The binder covers a patch of loops and neighbouring helical turns on a thioredoxin family protein from Bacillaceae. This surface mixes hydrophobic side chains with polar groups and exposed backbone, and an 84-residue minibinder meets it with two helices.

Target sequence: MKEWTGDEVSRRIAAEERVIVYLYTPLCGTCQLAKKMMVVAEAALGMEVGMTDLNYAPKLALQYEVESVPCLLIFRNGEVAKRVYAFQSVEHVYHALKDA

Starting binder sequence: NVEIYRRIFRVKLDEEDEKEIIHVIFIMMKSSSDNRGIYARLYKEGDSLYIIITSEDEDFIEEFIDDLRDVIYHNFGAELEEVQ

Computed backbone of the complex, before any changes:
Amino acid sequence: MKEWTGDEVSRRIAAEERVIVYLYTPLCGTCQLAKKMMVVAEAALGMEVGMTDLNYAPKLALQYEVESVPCLLIFRNGEVAKRVYAFQSVEHVYHALKDA
Amino acid sequence: NVEIYRRIFRVKLDEEDEKEIIHVIFIMMKSSSDNRGIYARLYKEGDSLYIIITSEDEDFIEEFIDDLRDVIYHNFGAELEEVQ
Repeated sequence: MKEWTGDEVSRRIAAEERVIVYLYTPLCGTCQLAKKMMVVAEAALGMEVGMTDLNYAPKLALQYEVESVPCLLIFRNGEVAKRVYAFQSVEHVYHALKDA
Repeated sequence: NVEIYRRIFRVKLDEEDEKEIIHVIFIMMKSSSDNRGIYARLYKEGDSLYIIITSEDEDFIEEFIDDLRDVIYHNFGAELEEVQ
């Protein structure tokens, strides 16, 4: 996963048919395990997934009503198509990405 | 028998930033409280937001405060002022 700023995420949402972003914060303990799951699933599917430190993307968090981290957002044609807060397994994340 | 550490801060609010500031503190508090026992309470008075941070973990409360200060300054250009 590549680190994106909140502004980069917004630019991609406006320009691309599909945008996939993993949202985290540094002091989030459960985010480390969720990140490992995302890395595995991204590699298995060959999809581009960004990662964003939500502490430094307050406009993004407010605009898309993000309530907690870890969070996976999938955008299609400028709108939220899928929102995942529960990173139960690599298989769960894999299917969320595959069906995007 | 457990010691509770409490720190209180004030930040001046701009109307345009208020919702974003409150939301970012909420996310920081929630993501930290699940693992390390940070609890924050917010209180608005006039043009100021007061942030009351409590924890049983002295080292983690300092780490949280350092991050909060950096986050508020970076996003909003605002300074956290510690109050007594």

All structures and outcomes here are computed, and none has been measured in an experiment. Each mutant carries one replacement in the binder and is compared with the reference, the best design so far, which is initially the starting binder.

Binder Phe76, in the second helix, rests against target Pro58. What happens with p.Phe76Ile?

The mutant comes out behind in the prediction and is set aside. Ile76 makes no lasting contact with the target, and binder Val71 loses touch with target Tyr56. Isoleucine is still hydrophobic, but it probably lacks the reach and flat face that let phenylalanine cover the proline ring.

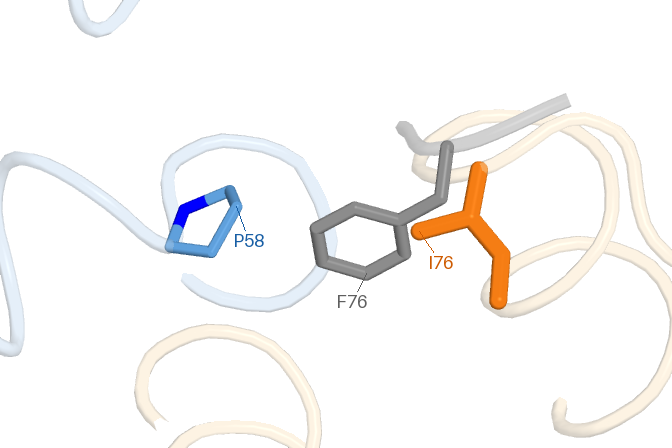
Close-up of p.Phe76Ile, with the old side chain in gray, the new one in orange and target Pro58 in blue. Only one of the repeated predictions is pictured each time, with dashes for its possible hydrogen bonds; the text counts only contacts that most of the models share.

Nearby in the same helix, binder His74 lies against target Tyr56. How does p.His74Tyr compare?

The prediction is about level, so the reference stays. Tyr74 meets the same target tyrosine, which suggests that either ring can supply this contact and that the larger one adds little.

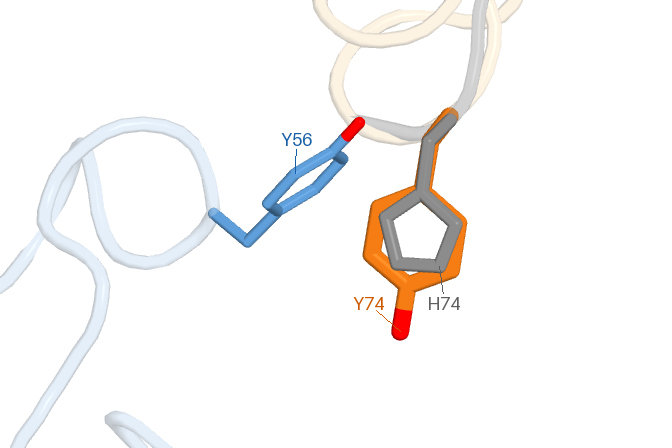
The p.His74Tyr replacement beside target Tyr56.

In the first helix, binder Ser31 hydrogen-bonds to target Thr25 and touches Cys28. What does p.Ser31Gly do?

It brings a predicted gain and becomes the reference. Gly31 only grazes target Thr25, Leu27, Cys28, Gly29 and Val69, but contacts appear elsewhere: binder His23 hydrogen-bonds to the backbone of target Ala61, binder Phe26 meets target Glu67, and binder Ile27 reaches target Leu54. Removing the side chain may let the helix settle closer, outweighing the lost serine hydrogen bond.

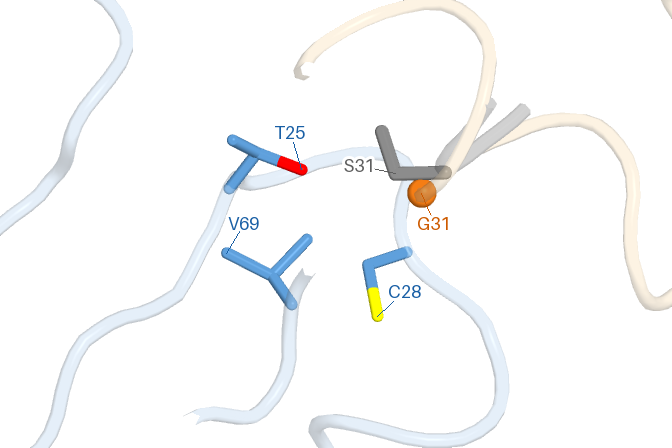
Position 31 in p.Ser31Gly, with target Thr25, Cys28 and Val69.

Binder His23, in the first helix, leans on target Ala61 and Leu62 and hydrogen-bonds to the backbones of Ala61 and Val66. How does p.His23Leu fare?

This is a predicted loss, and histidine stays. Leu23 keeps the packing against Ala61 and Leu62, but its side chain cannot form hydrogen bonds. The surroundings shift too: binder Val24 trades target Asn55 for Pro58, and binder Ile27 loses target Val66. New contacts, such as binder Lys19 with target Leu62, apparently cannot replace the polar anchor.

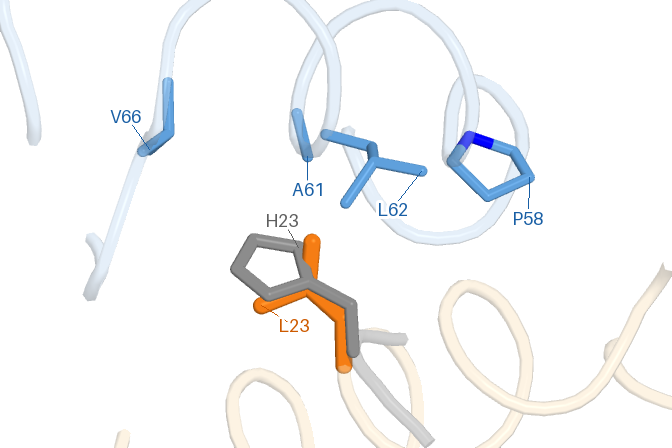
The p.His23Leu replacement among target Pro58, Ala61, Leu62 and Val66.

Toward the end of the first helix, binder Asp34 hydrogen-bonds to target Thr30. What follows from p.Asp34Thr?

The mutant comes out ahead in the prediction and takes over as the reference, carrying Gly31 with it. Thr34 hydrogen-bonds to the backbones of target Gly29 and Thr30 and also nestles against Thr30. Binder Gly31 now forms a backbone-to-backbone hydrogen bond with target Gly29, and binder Asn35 bonds to the backbone of target Leu27. A compact, neutral side chain with both a hydroxyl and a methyl group seems to suit this exposed backbone better than a carboxylate does.

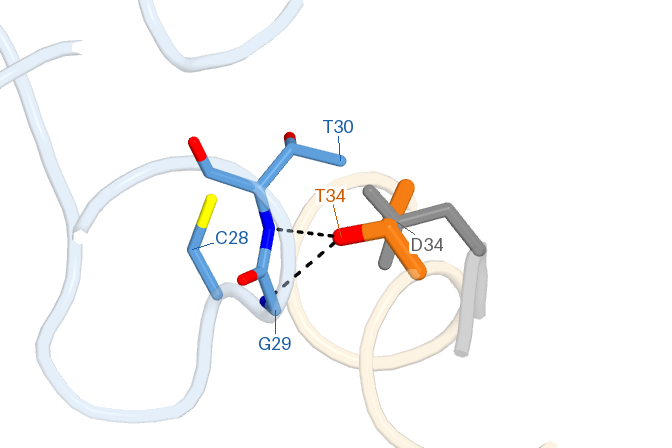
Position 34 in p.Asp34Thr, with target Cys28, Gly29 and Thr30.

Binder Phe26, in the first helix, now only brushes target Glu67. What is the effect of p.Phe26Gly?

A predicted loss results, and the replacement is dropped. Gly26 has no stable target contact, and its neighbour Ile27 loses target Glu67 and Ser68, although binder Val24 picks up target Pro58. The phenylalanine may support the helix and help position Ile27, whereas glycine makes a helix more flexible.

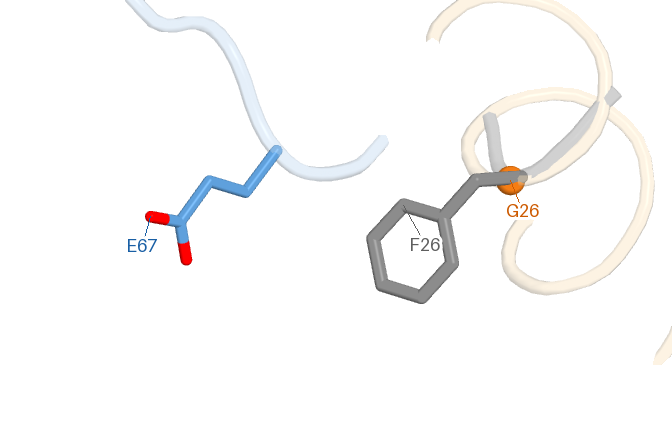
The p.Phe26Gly replacement near target Glu67.

Binder Asp67, in the second helix, sits against target Leu27. Where does p.Asp67Glu leave the design?

It finishes roughly even in the prediction and is not kept. The longer side chain hydrogen-bonds to target Asn55 but brings its negative charge close to target Asp53, while binder Ile27 loses target Leu54. The new bond and these costs plausibly cancel.

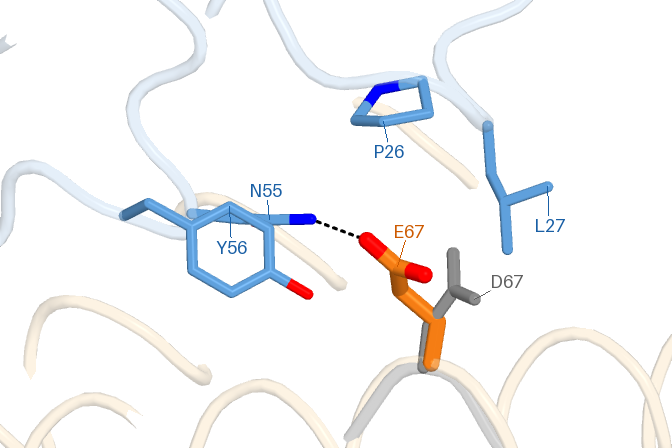
Position 67 in p.Asp67Glu, with target Pro26, Leu27, Asn55 and Tyr56.

With Thr34 now in the reference, binder His23 touches target Ala61 and Leu62 and hydrogen-bonds to the backbone of Val66. How does p.His23Leu fare in this setting?

It comes out far behind in the prediction, so His23 is retained. Leucine again preserves the packing and gives up the hydrogen bonding. Binder Ile27 loses target Glu67 and Ser68, while binder Lys19, Val24 and Glu63 gain contacts with target Leu62, Pro58 and Leu27, respectively. The histidine probably helps align the helix, though the contacts do not clearly explain why the loss is larger here.

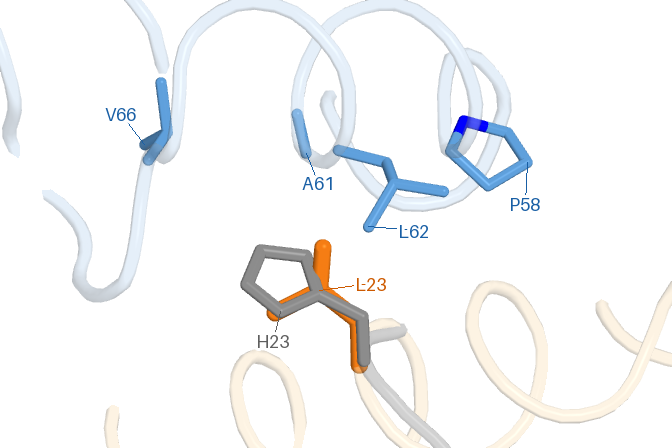
The p.His23Leu replacement with target Pro58, Ala61, Leu62 and Val66 drawn.

About a helical turn earlier, binder Glu20 lies along target Lys59. What does p.Glu20Asp change?

The outcome is a predicted loss, leaving the reference as it is. Asp20 forms a salt bridge with Lys59 in place of the former packing. An exposed charge pair is often worth little in water, and the shorter side chain may offer less surface to the lysine while also being less suited to a helix.

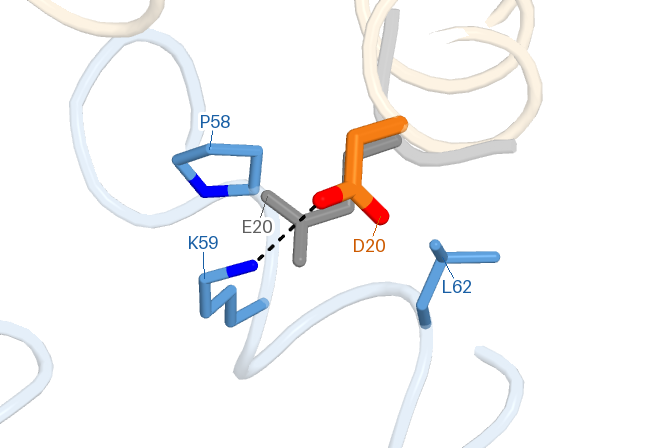
Position 20 in p.Glu20Asp, with target Pro58, Lys59 and Leu62.

Binder Val71, in the second helix, fits against target Asn55 and Tyr56. What comes of p.Val71Phe?

This mutant falls behind in the prediction and is not carried forward. Phe71 keeps Asn55 but exchanges Tyr56 for Pro58. Along the first helix, binder Glu20, His23 and Val24 gain contacts, while Ile27 loses target Glu67 and Lys30 loses target Ser68. The bulky ring may nudge the whole binder into a less favorable position.

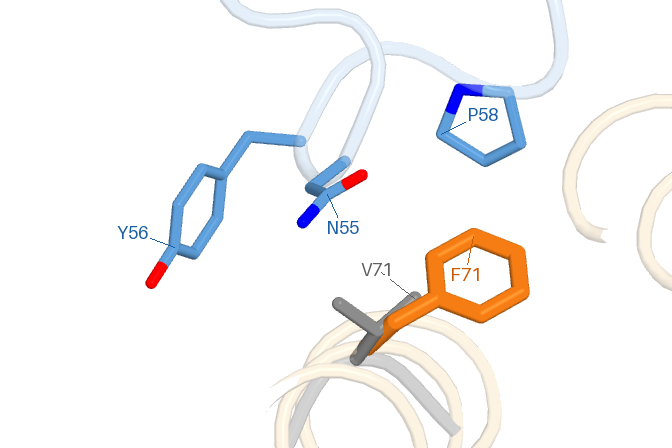
The p.Val71Phe replacement beside target Asn55, Tyr56 and Pro58.

Binder His74 still rests on target Tyr56. How does p.His74Trp compare?

There is essentially no predicted change, and the reference stands. Trp74 makes only glancing contact with Tyr56. Since histidine, tyrosine and tryptophan perform alike, this position appears tolerant of ring size and may contribute little.

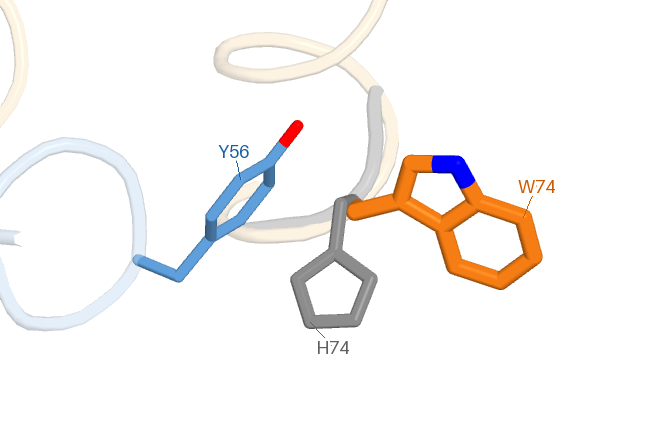
Position 74 in p.His74Trp, with target Tyr56.

Back in the first helix, binder Glu20 has target Lys59 as its partner. What happens with p.Glu20Tyr?

The two designs are about tied in the prediction, so glutamate remains. Tyr20 spreads across target Pro58, Lys59 and Leu62, and binder Lys19 also reaches Leu62. The broader packing may offset the missing negative charge. Taken with the aspartate mutant, this suggests that reach matters more here than charge alone.

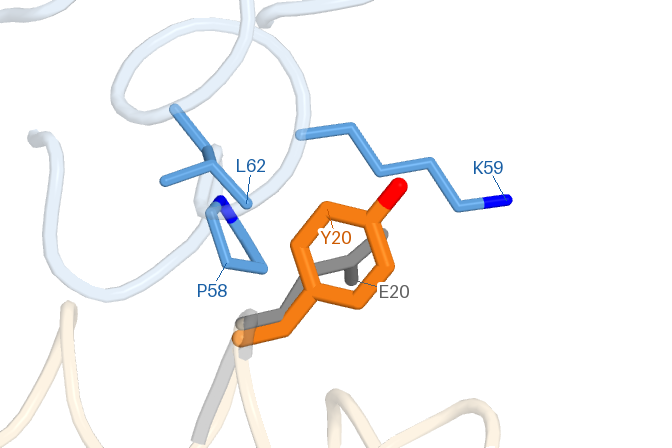
The p.Glu20Tyr replacement among target Pro58, Lys59 and Leu62.

Binder Ser32, next to Gly31 in the first helix, lightly touches target Leu27 and Cys28. What does p.Ser32Thr do?

It gives a predicted loss and is discarded. Thr32 presses against Leu27, but binder Thr34 loses its hydrogen bonds to the backbones of target Gly29 and Thr30, and binder Asn35 loses its bond to the backbone of Leu27. Even one added methyl group seems enough to hold the helix away from this loop.

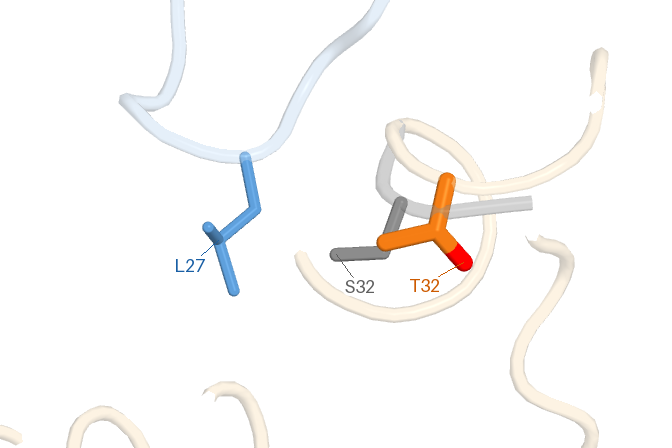
Position 32 in p.Ser32Thr, with target Leu27.

The same binder serine skirts target Leu27 and Cys28 in the reference. What about p.Ser32Phe?

The predicted loss is large, and Ser32 stays. No reliable bound arrangement emerges, so new contacts cannot be described. Crowding is a likely cause, consistent with the smaller loss from threonine.

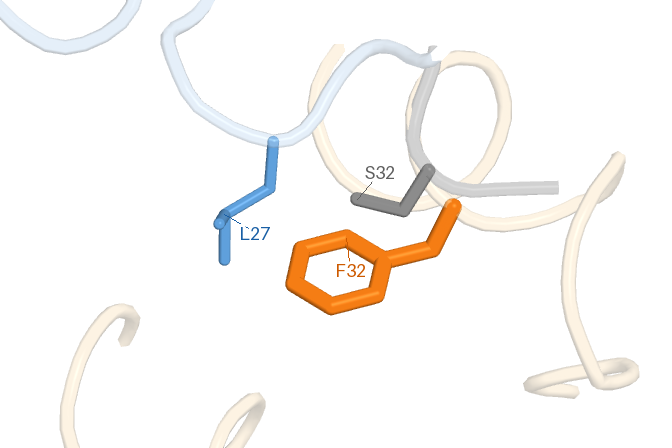
The p.Ser32Phe replacement with target Leu27 drawn.

In the second helix, binder Asn75 hydrogen-bonds to the backbone of target Asn55 and touches Pro58. Where does p.Asn75Leu land?

It lands far behind in the prediction and is not adopted. The binder can no longer be placed on the target with confidence. Leucine is broadly similar in size to asparagine but has no amide, so the likely cost is a backbone group left without its hydrogen-bonding partner.

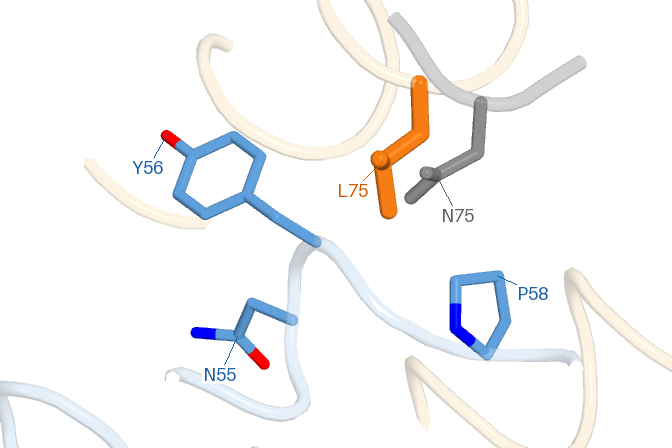
Position 75 in p.Asn75Leu, with target Asn55, Tyr56 and Pro58.

Binder Ile27, in the first helix, sits among target Leu54, Val66, Glu67, Ser68 and Val69. What is the result of p.Ile27Met?

A large predicted loss leaves the reference unchanged. The modelled complex is too uncertain for its contacts to be read. Both side chains are hydrophobic, so shape is the probable issue: compact, branched isoleucine may fill this hollow in a way that long, flexible methionine cannot.

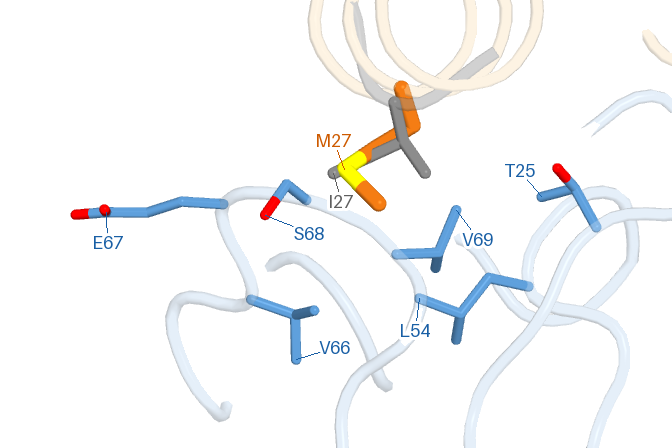
The p.Ile27Met replacement with target Thr25, Leu54, Val66, Glu67, Ser68 and Val69.

The best design overall carries p.Ser31Gly + p.Asp34Thr. It comes out far ahead of the starting binder in the prediction, with a confidently modelled interface.

Final binder sequence: NVEIYRRIFRVKLDEEDEKEIIHVIFIMMKGSSTNRGIYARLYKEGDSLYIIITSEDEDFIEEFIDDLRDVIYHNFGAELEEVQ

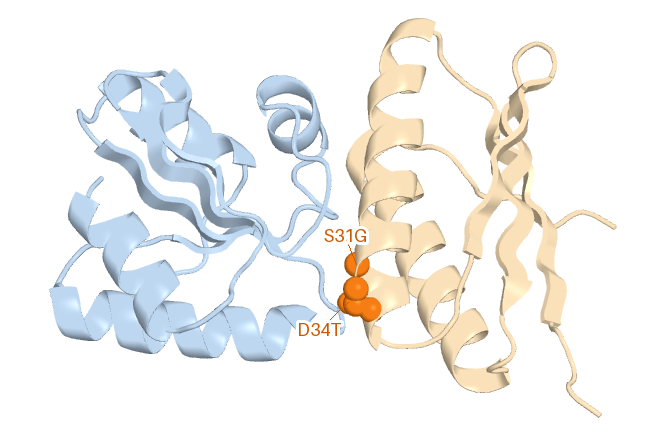
The whole final complex, with the target in pale blue, the binder in pale orange and the side chains that differ from the start as orange spheres.

Against this target, the predictions favor a close approach to the backbone from target Leu27 to Thr30. That calls for glycine at binder position 31, a small residue such as serine at 32, and threonine at 34, with Asn35 adding a hydrogen bond. They also favor polar anchors, with binder His23 bonding to the backbone of target Val66 and binder Asn75 to that of target Asn55.

Among hydrophobic contacts, the predictions prefer isoleucine at binder position 27, in the hollow formed by target Leu54 and Val66 to Val69, compact valine at 71 against target Asn55 and Tyr56, and phenylalanine at 76 over target Pro58. Binder Phe60 and Phe64 lie against target Leu27, though neither is tested. There is more freedom at binder position 74 among aromatic rings, at 67 between the two acids, and at 20 between glutamate and tyrosine.

The changes to avoid, according to the predictions, are added bulk at binder positions 32 and 71, leucine at either polar anchor, methionine at 27, isoleucine at 76, glycine at 26 and aspartate at 20. A new contact appears to help only when it leaves the existing close fit and backbone hydrogen bonds intact.